Fitting a minibinder to a charged surface with exposed rings

A protein surface that mixes charges with aromatic rings poses an awkward chemical problem. Covering the rings can be favorable, but burying the charged groups beside them strips away water that a binder has to replace. The site studied here, on a cyclic-phosphate processing Receiver domain-containing protein, posed that problem for a 70-residue minibinder. All structures and changes in binding were computed, not measured.

Target sequence: MKVFLDDERATPDGWTHVYWPDEAIRLLELGGVEEISLDHDLGDDDRGTGYDIVLWIEDAVALRGFRPPKNTVHSANASAREKMLAGVRTIERLATNQENRVGAR

Starting binder: MTVEEAKERIRAINQVRAEAYRYLERARREGREDDPSYPLYEMLGGPEYKEELKDRTLAVLDEVEAEEAA

Here is the predicted structure of the unmutated complex.
Amino acid sequence: MKVFLDDERATPDGWTHVYWPDEAIRLLELGGVEEISLDHDLGDDDRGTGYDIVLWIEDAVALRGFRPPKNTVHSANASAREKMLAGVRTIERLATNQENRVGAR
Amino acid sequence: MTVEEAKERIRAINQVRAEAYRYLERARREGREDDPSYPLYEMLGGPEYKEELKDRTLAVLDEVEAEEAA
């Protein structure tokens, strides 16, 4: 399953559109999300942003061994994009460290 | 309901607005804002319908999570 978190942009074919971070997080918890593409600005920052997803995944990988989806960022907001991509790199590093420890045998 | 059925329902629920928004983008590009159905699609692509879709999506998630716990 591929998840597209965006406020108003048209969903690519074969992707599941979600509008809010809590919807995306609950889909991730169900499992089987292969890829997630994140916008940051979802129309109401008080109800959450795409950065909330990045932080949730980071915590889930670090604390519970959650296997993260492929994470991409499609936000046009340069500051938000850089912040989110830094978090994505952290997620990838955490997941890779787990794989490297297994692979170092 | 299975997790796979729940995901398909959520996809279908959100596809209504996604298709409406795609129609609007295409209609504006092609100069078809006078289509009789344009006001309906403008409403479907708006923020109020987004709230209704969230309620429906959360209801599907609540149902499947309850069945997984049973």
């Amino acid at each position: 399953m591929k998840v597209f978190l965006d406020d108003e942009r048209a969903t690519p074919d074969g992707w599941t559109h979600v509008y809010w971070p809590d919807e995306a997080i609950r889909l991730l918890e169900l499992g089987g999300v292969e890829e997630i593409s994140l916008d940051h600005d979802l129309g109401d920052d008080d109800r959450g942003t795409g950065y909330d997803i990045v932080l949730w995944i980071e915590d889930a990988v670090a604390l519970r061994g959650f296997r993260p989806p492929k994470n991409t960022v499609h936000s046009a907001n340069a500051s938000a994009r850089e912040k989110m991509l830094a978090g994505v790199r952290t997620i990838e590093r955490l997941a890779t460290n787990q794989e490297n420890r297994v692979g170092a045998r | 309901m299975t997790v796979e059925e729940a995901k398909e329902r959520i996809r279908a629920i959100n596809q209504v607005r996604a298709e409406a928004y795609r129609y609007l983008e295409r209609a504006r590009r092609e100069g078809r804002e006078d289509d009789p159905s344009y006001p309906l699609y403008e409403m479907l692509g708006g923020p109020e319908y987004k709230e209704e879709l969230k309620d429906r999506t959360l209801a599907v998630l609540d149902e499947v999570e309850a069945e997984e716990a049973a």

Each design was compared with the parent sequence, meaning the best one up to that point, and its swaps were carried forward only if it did better.

Ala18Ser improved predicted binding. The starting binder had no reliable placement on the target, but this design settled into one. Ser18, in the binder's first helix, hydrogen bonded to the side chain and backbone of target Thr11 and made a backbone hydrogen bond with target Tyr19. The small hydroxyl probably helped fix the helix against the target's loop. This became the parent sequence.

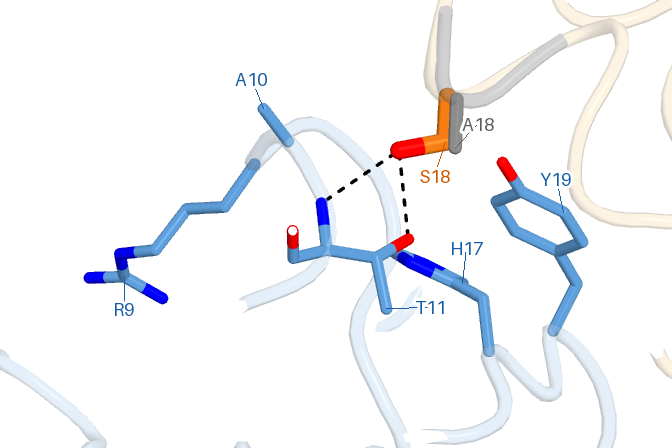
Ala18Ser beside target Thr11, His17 and Tyr19, with the old side chain gray, the new one orange and target residues blue. Dashes in these pictures mark polar contacts in a single prediction; the text goes by what most predictions agree on, which may be fewer bonds.

Ser18Tyr, if tested, was expected to come out far behind the parent sequence. The arrangement with serine bonded to target Thr11 gave way to an uncertain one. Tyrosine also has a hydroxyl, but carries it on a large ring that probably did not fit.

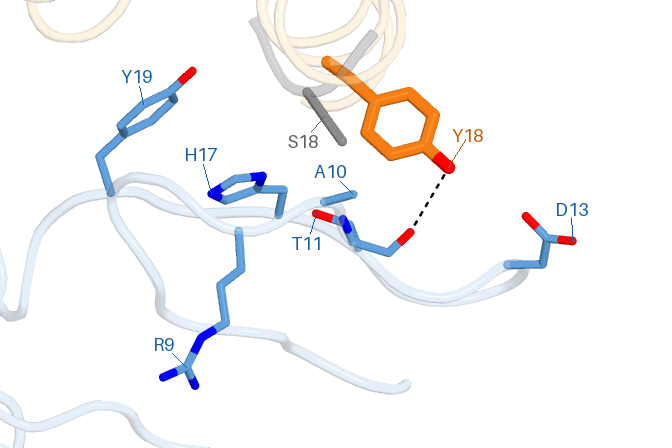
Ser18Tyr near target Thr11, Asp13, His17 and Tyr19.

Glu65Gln pushed predicted binding downward. Glu65, in the binder's third helix, had formed a salt bridge with target Arg26, and the glutamine design had no clear docking position. Keeping that bridge apparently mattered more than easing repulsion from nearby target Glu29.

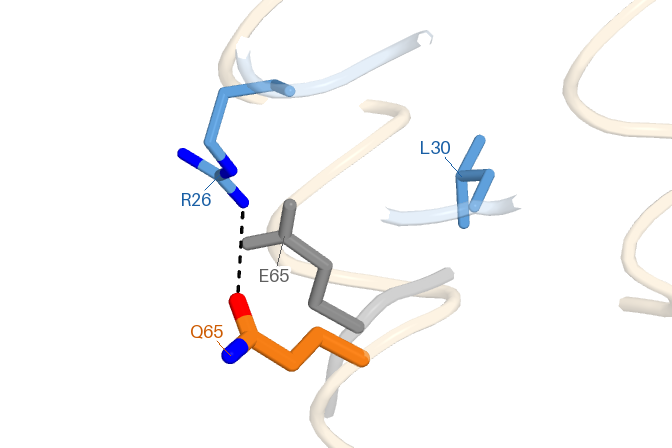
Glu65Gln with target Arg26 and Leu30.

In silico, the Arg17Val design's affinity declined steeply. The arginine had reached from the first helix to pair with target Asp7, hydrogen bond to its backbone and lie against target Tyr19. No dependable complex emerged with valine, which likely lacked the reach and polarity for those jobs.

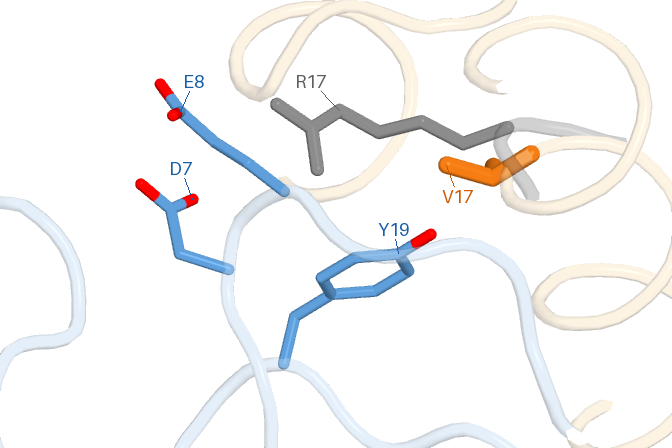
Arg17Val overlaid on the parent's pose, near target Asp7, Glu8 and Tyr19.

Glu25Met + Val64Tyr yielded a much looser predicted binder, with no settled placement. Binder Glu25 had only grazed target Ala10 from the first helix, while Val64 had rested on target Leu30 from the third. Tyrosine may have crowded that contact, but the effects of the swaps could not be separated.

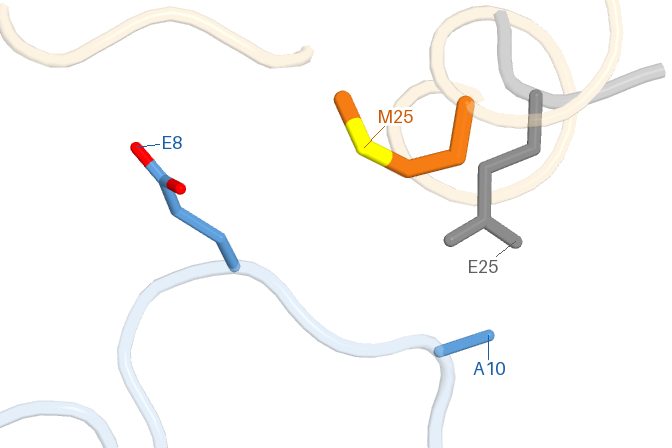
Glu25Met overlaid on the parent's pose, near target Glu8 and Ala10.

The Asp62Tyr design was predicted to engage the target far less strongly than the parent sequence. Asp62 had been another third-helix partner for target Arg26. A neutral ring could not preserve that salt bridge, which may be why the binder's position became uncertain.

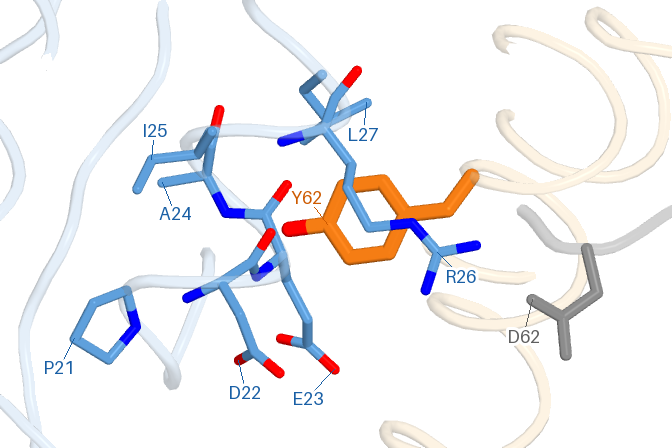
Asp62Tyr overlaid on the parent's pose, near target Asp22, Glu23 and Arg26.

Lys54Leu greatly weakened predicted binding. This third-helix lysine had laid its carbon chain against target Trp20 and paired its charged tip with target Asp22, though it sat near the like-charged target Arg47. Leucine offered only the greasy half of that chemistry, and no convincing complex formed.

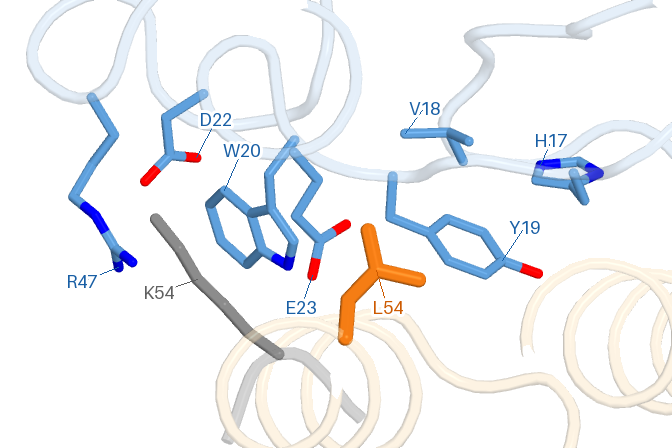
Lys54Leu overlaid on the parent's pose, near target Trp20, Asp22 and Arg47.

Arg17Glu + Leu61Gln was expected to finish behind the parent sequence, and its docking was unresolved. One swap put a negative charge where arginine had paired with target Asp7. The other made polar a third-helix side chain that had leaned on target Arg26. Either could have contributed.

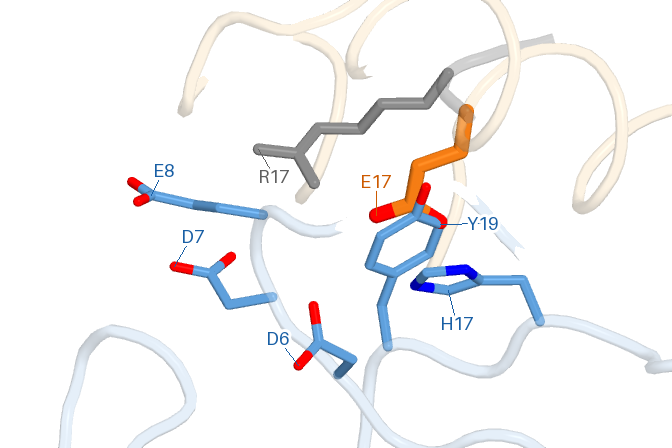
Arg17Glu overlaid on the parent's pose, near target Asp7, Glu8 and Tyr19.

Leu53Tyr + Val64Ala pushed computed binding sharply downward. These third-helix residues had packed against target Tyr19 and Leu30, respectively, and the new design could not be placed reliably. Added bulk at one spot, lost packing at the other, or both may have been responsible.

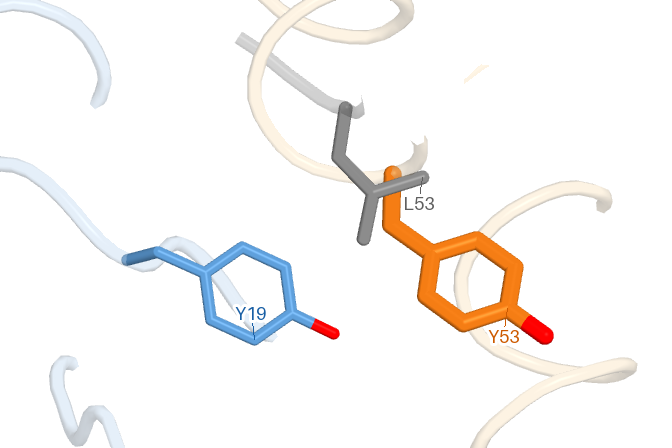
Leu53Tyr beside target Tyr19.

The Gln15Arg design's modelled affinity fell far below the parent's. Gln15, in the binder's first helix, had made no lasting contact with the target, yet arginine left the complex poorly defined. The contacts did not explain this result.

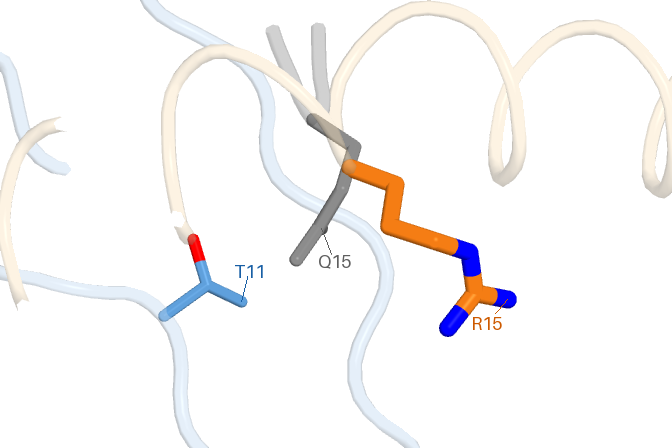
Gln15Arg near target Thr11.

Lys54Arg yielded a looser binder in the prediction. Arginine kept the packing on target Trp20 and the bridge to target Asp22, stayed near target Arg47, and added contact with target Glu23. Elsewhere, binder Arg17 lost its bridge to target Asp7. The larger charged group may have shifted the fit, though the local contacts showed no obvious defect.

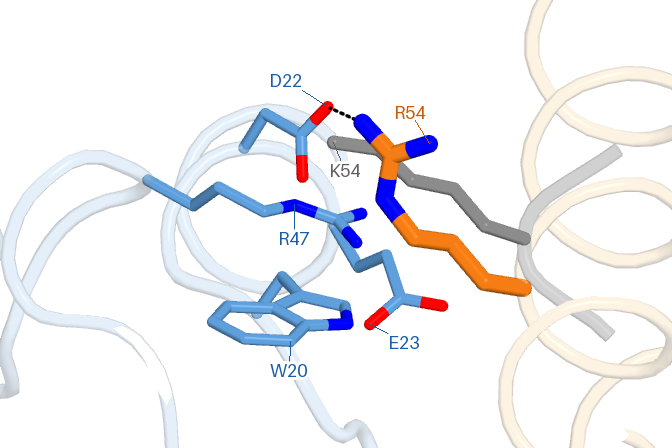
Lys54Arg among target Trp20, Asp22, Glu23 and Arg47.

The Arg17Trp design engaged the target much less strongly in the calculation, and found no definite orientation. Tryptophan might have covered target Tyr19 as arginine had, but its rigid, neutral ring was probably a poor substitute for a flexible chain reaching target Asp7.

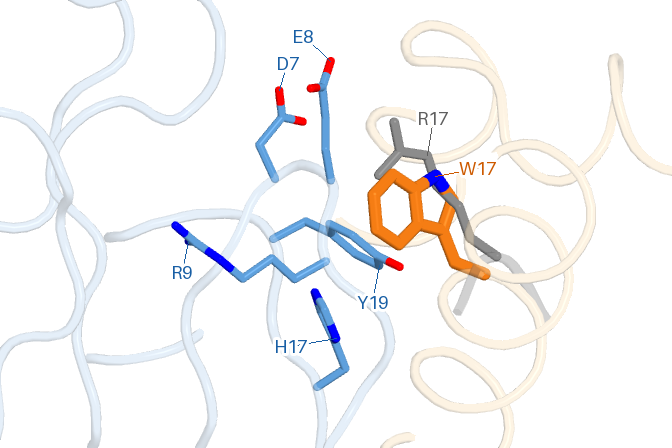
Arg17Trp overlaid on the parent's pose, near target Asp7, Glu8 and Tyr19.

Lys54Gln + Glu65Met severely weakened predicted binding and left the placement in doubt. The swaps removed the charges that had paired with target Asp22 and Arg26. That agreed with earlier results at both positions, without showing which swap cost more.

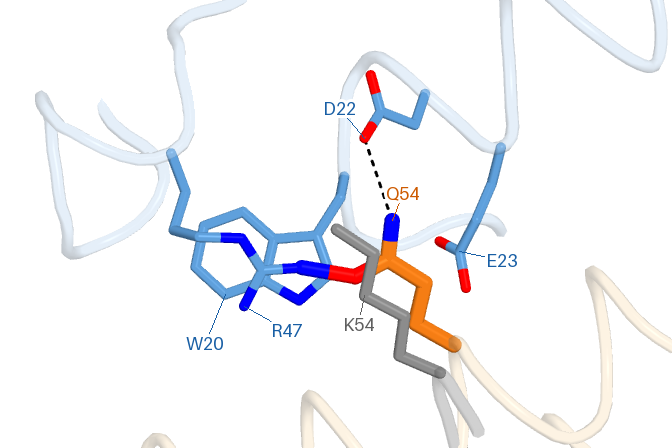
Lys54Gln among target Trp20, Asp22, Glu23 and Arg47.

Tyr21Leu, if tested, was expected to come out far ahead of the parent sequence. In the first helix, tyrosine had rested on target Glu8, whereas leucine met both that residue and target Ala10. Binder Ile10 now reached target Leu27, and binder Asn14 gained a backbone hydrogen bond with target Tyr19 and a hydrogen bond to target Glu23.

In exchange, the binder gave up the packing of its Asn14 on target His17 and its Leu53 on target Tyr19, along with the salt bridge from its Arg17 to target Asp7. The smaller side chain seemed to let the helix seat better overall, even at the price of a charge pair. This design became the parent sequence.

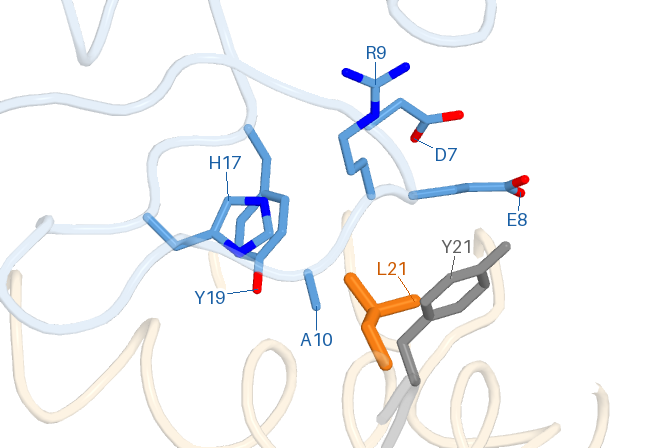
Tyr21Leu beside target Glu8, Arg9 and Ala10.

Lys54Phe drove predicted binding far downward, with no trustworthy bound structure. A ring might look like a natural neighbor for target Trp20, but lysine had already packed there while also pairing with target Asp22, which phenylalanine could not do.

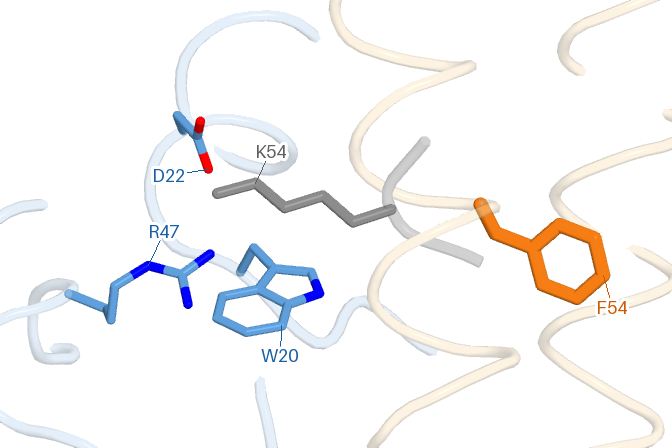
Lys54Phe overlaid on the parent's pose, near target Trp20, Asp22 and Arg47.

In silico, the affinity of Ile10Val + Leu58Asp improved over the parent sequence. In the third helix, Leu58 had only brushed target Asp22, Glu23 and Arg26. Aspartate formed a salt bridge with that arginine, despite lying near the negative target Asp22. In the first helix, valine touched target Leu27 more lightly than isoleucine had. Binder Lys50 lost a backbone hydrogen bond with target Trp20, and binder Lys54 was no longer close to target Arg47. The new bridge was a plausible source of the gain, but neither swap was tried alone. Both were carried forward.

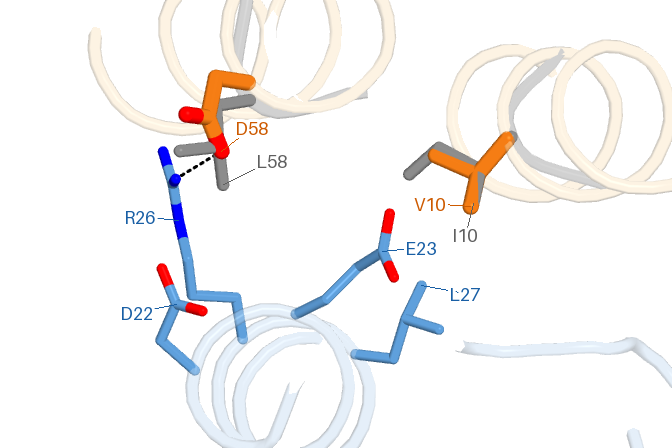
Ile10Val + Leu58Asp with target Asp22, Glu23, Arg26 and Leu27.

Arg22Met yielded a binder predicted to be about equivalent to the parent sequence. Methionine kept this first-helix position against target Ala10 but dropped the hydrogen bond to the backbone of target Thr11. Binder Lys50 gained packing on target Asp7, while binder Leu21 lost it on target Ala10. The hydrogen bond appeared dispensable or compensated, and the parent kept its arginine.

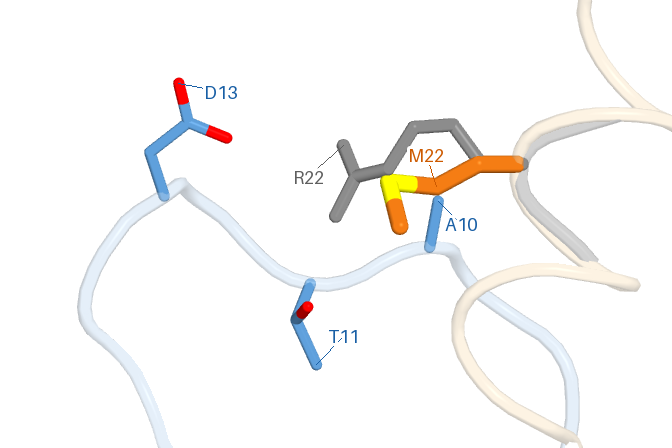
Arg22Met near target Ala10, Thr11 and Asp13.

The Lys50Phe design was predicted to engage the target far less strongly. From the third helix, Lys50 had bridged to target Asp7, lain across target Tyr19 and Trp20, and hydrogen bonded to the backbone of target Leu42. With phenylalanine the docking became uncertain, probably because a ring could not replace the lysine's polar contacts.

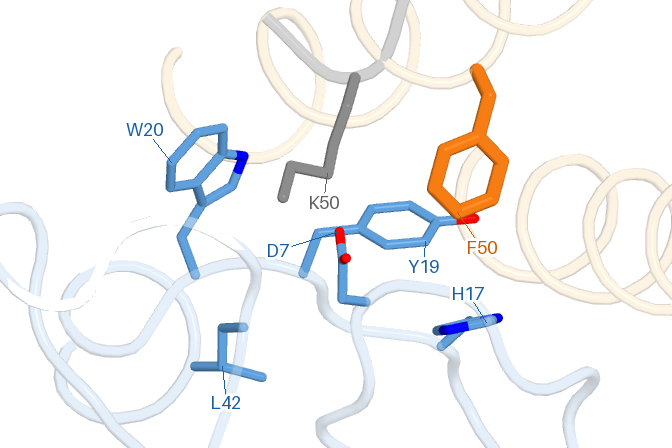
Lys50Phe overlaid on the parent's pose, near target Asp7, Tyr19, Trp20 and Leu42.

The best design overall carried Ile10Val + Ala18Ser + Tyr21Leu + Leu58Asp. Its predicted binding was far better than the starting binder's, and its interface was modelled with confidence.

Final binder: MTVEEAKERVRAINQVRSEALRYLERARREGREDDPSYPLYEMLGGPEYKEELKDRTDAVLDEVEAEEAA

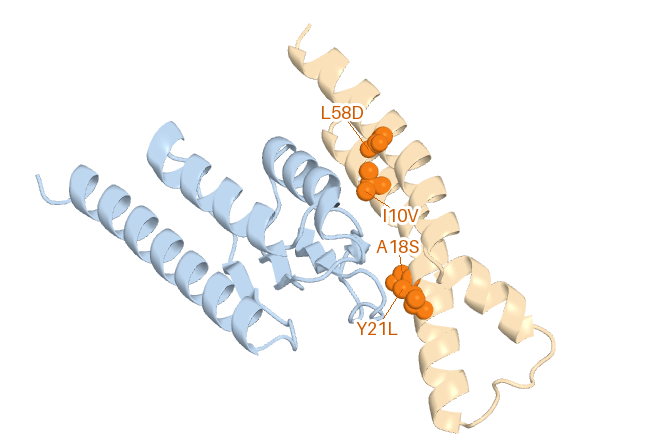
The final complex, with the target pale blue, the binder pale orange and side chains that differ from the start as orange spheres.

On the binder's first helix, the predictions favored modest side chains facing the target's loop: a small hydrogen bonding serine at 18 and a leucine at 21, each preferred to tyrosine. Arginine was favored at 17, where it finished against target Tyr19 and the backbone of target Asp7, while position 22 tolerated methionine.

On the third helix, they favored lysines at 50 and 54, whose carbon chains covered the target's rings while their tips paired with target Asp7 and Asp22. Even arginine fell short at 54. They also favored acids at 58, 62 and 65 around target Arg26, with binder Leu61 and Val64 packing nearby, though the evidence for 58, 61 and 64 came only from paired swaps. The predictions argued against neutralizing these lysines and acids, and against adding bulky rings where a small or flexible polar side chain already fitted.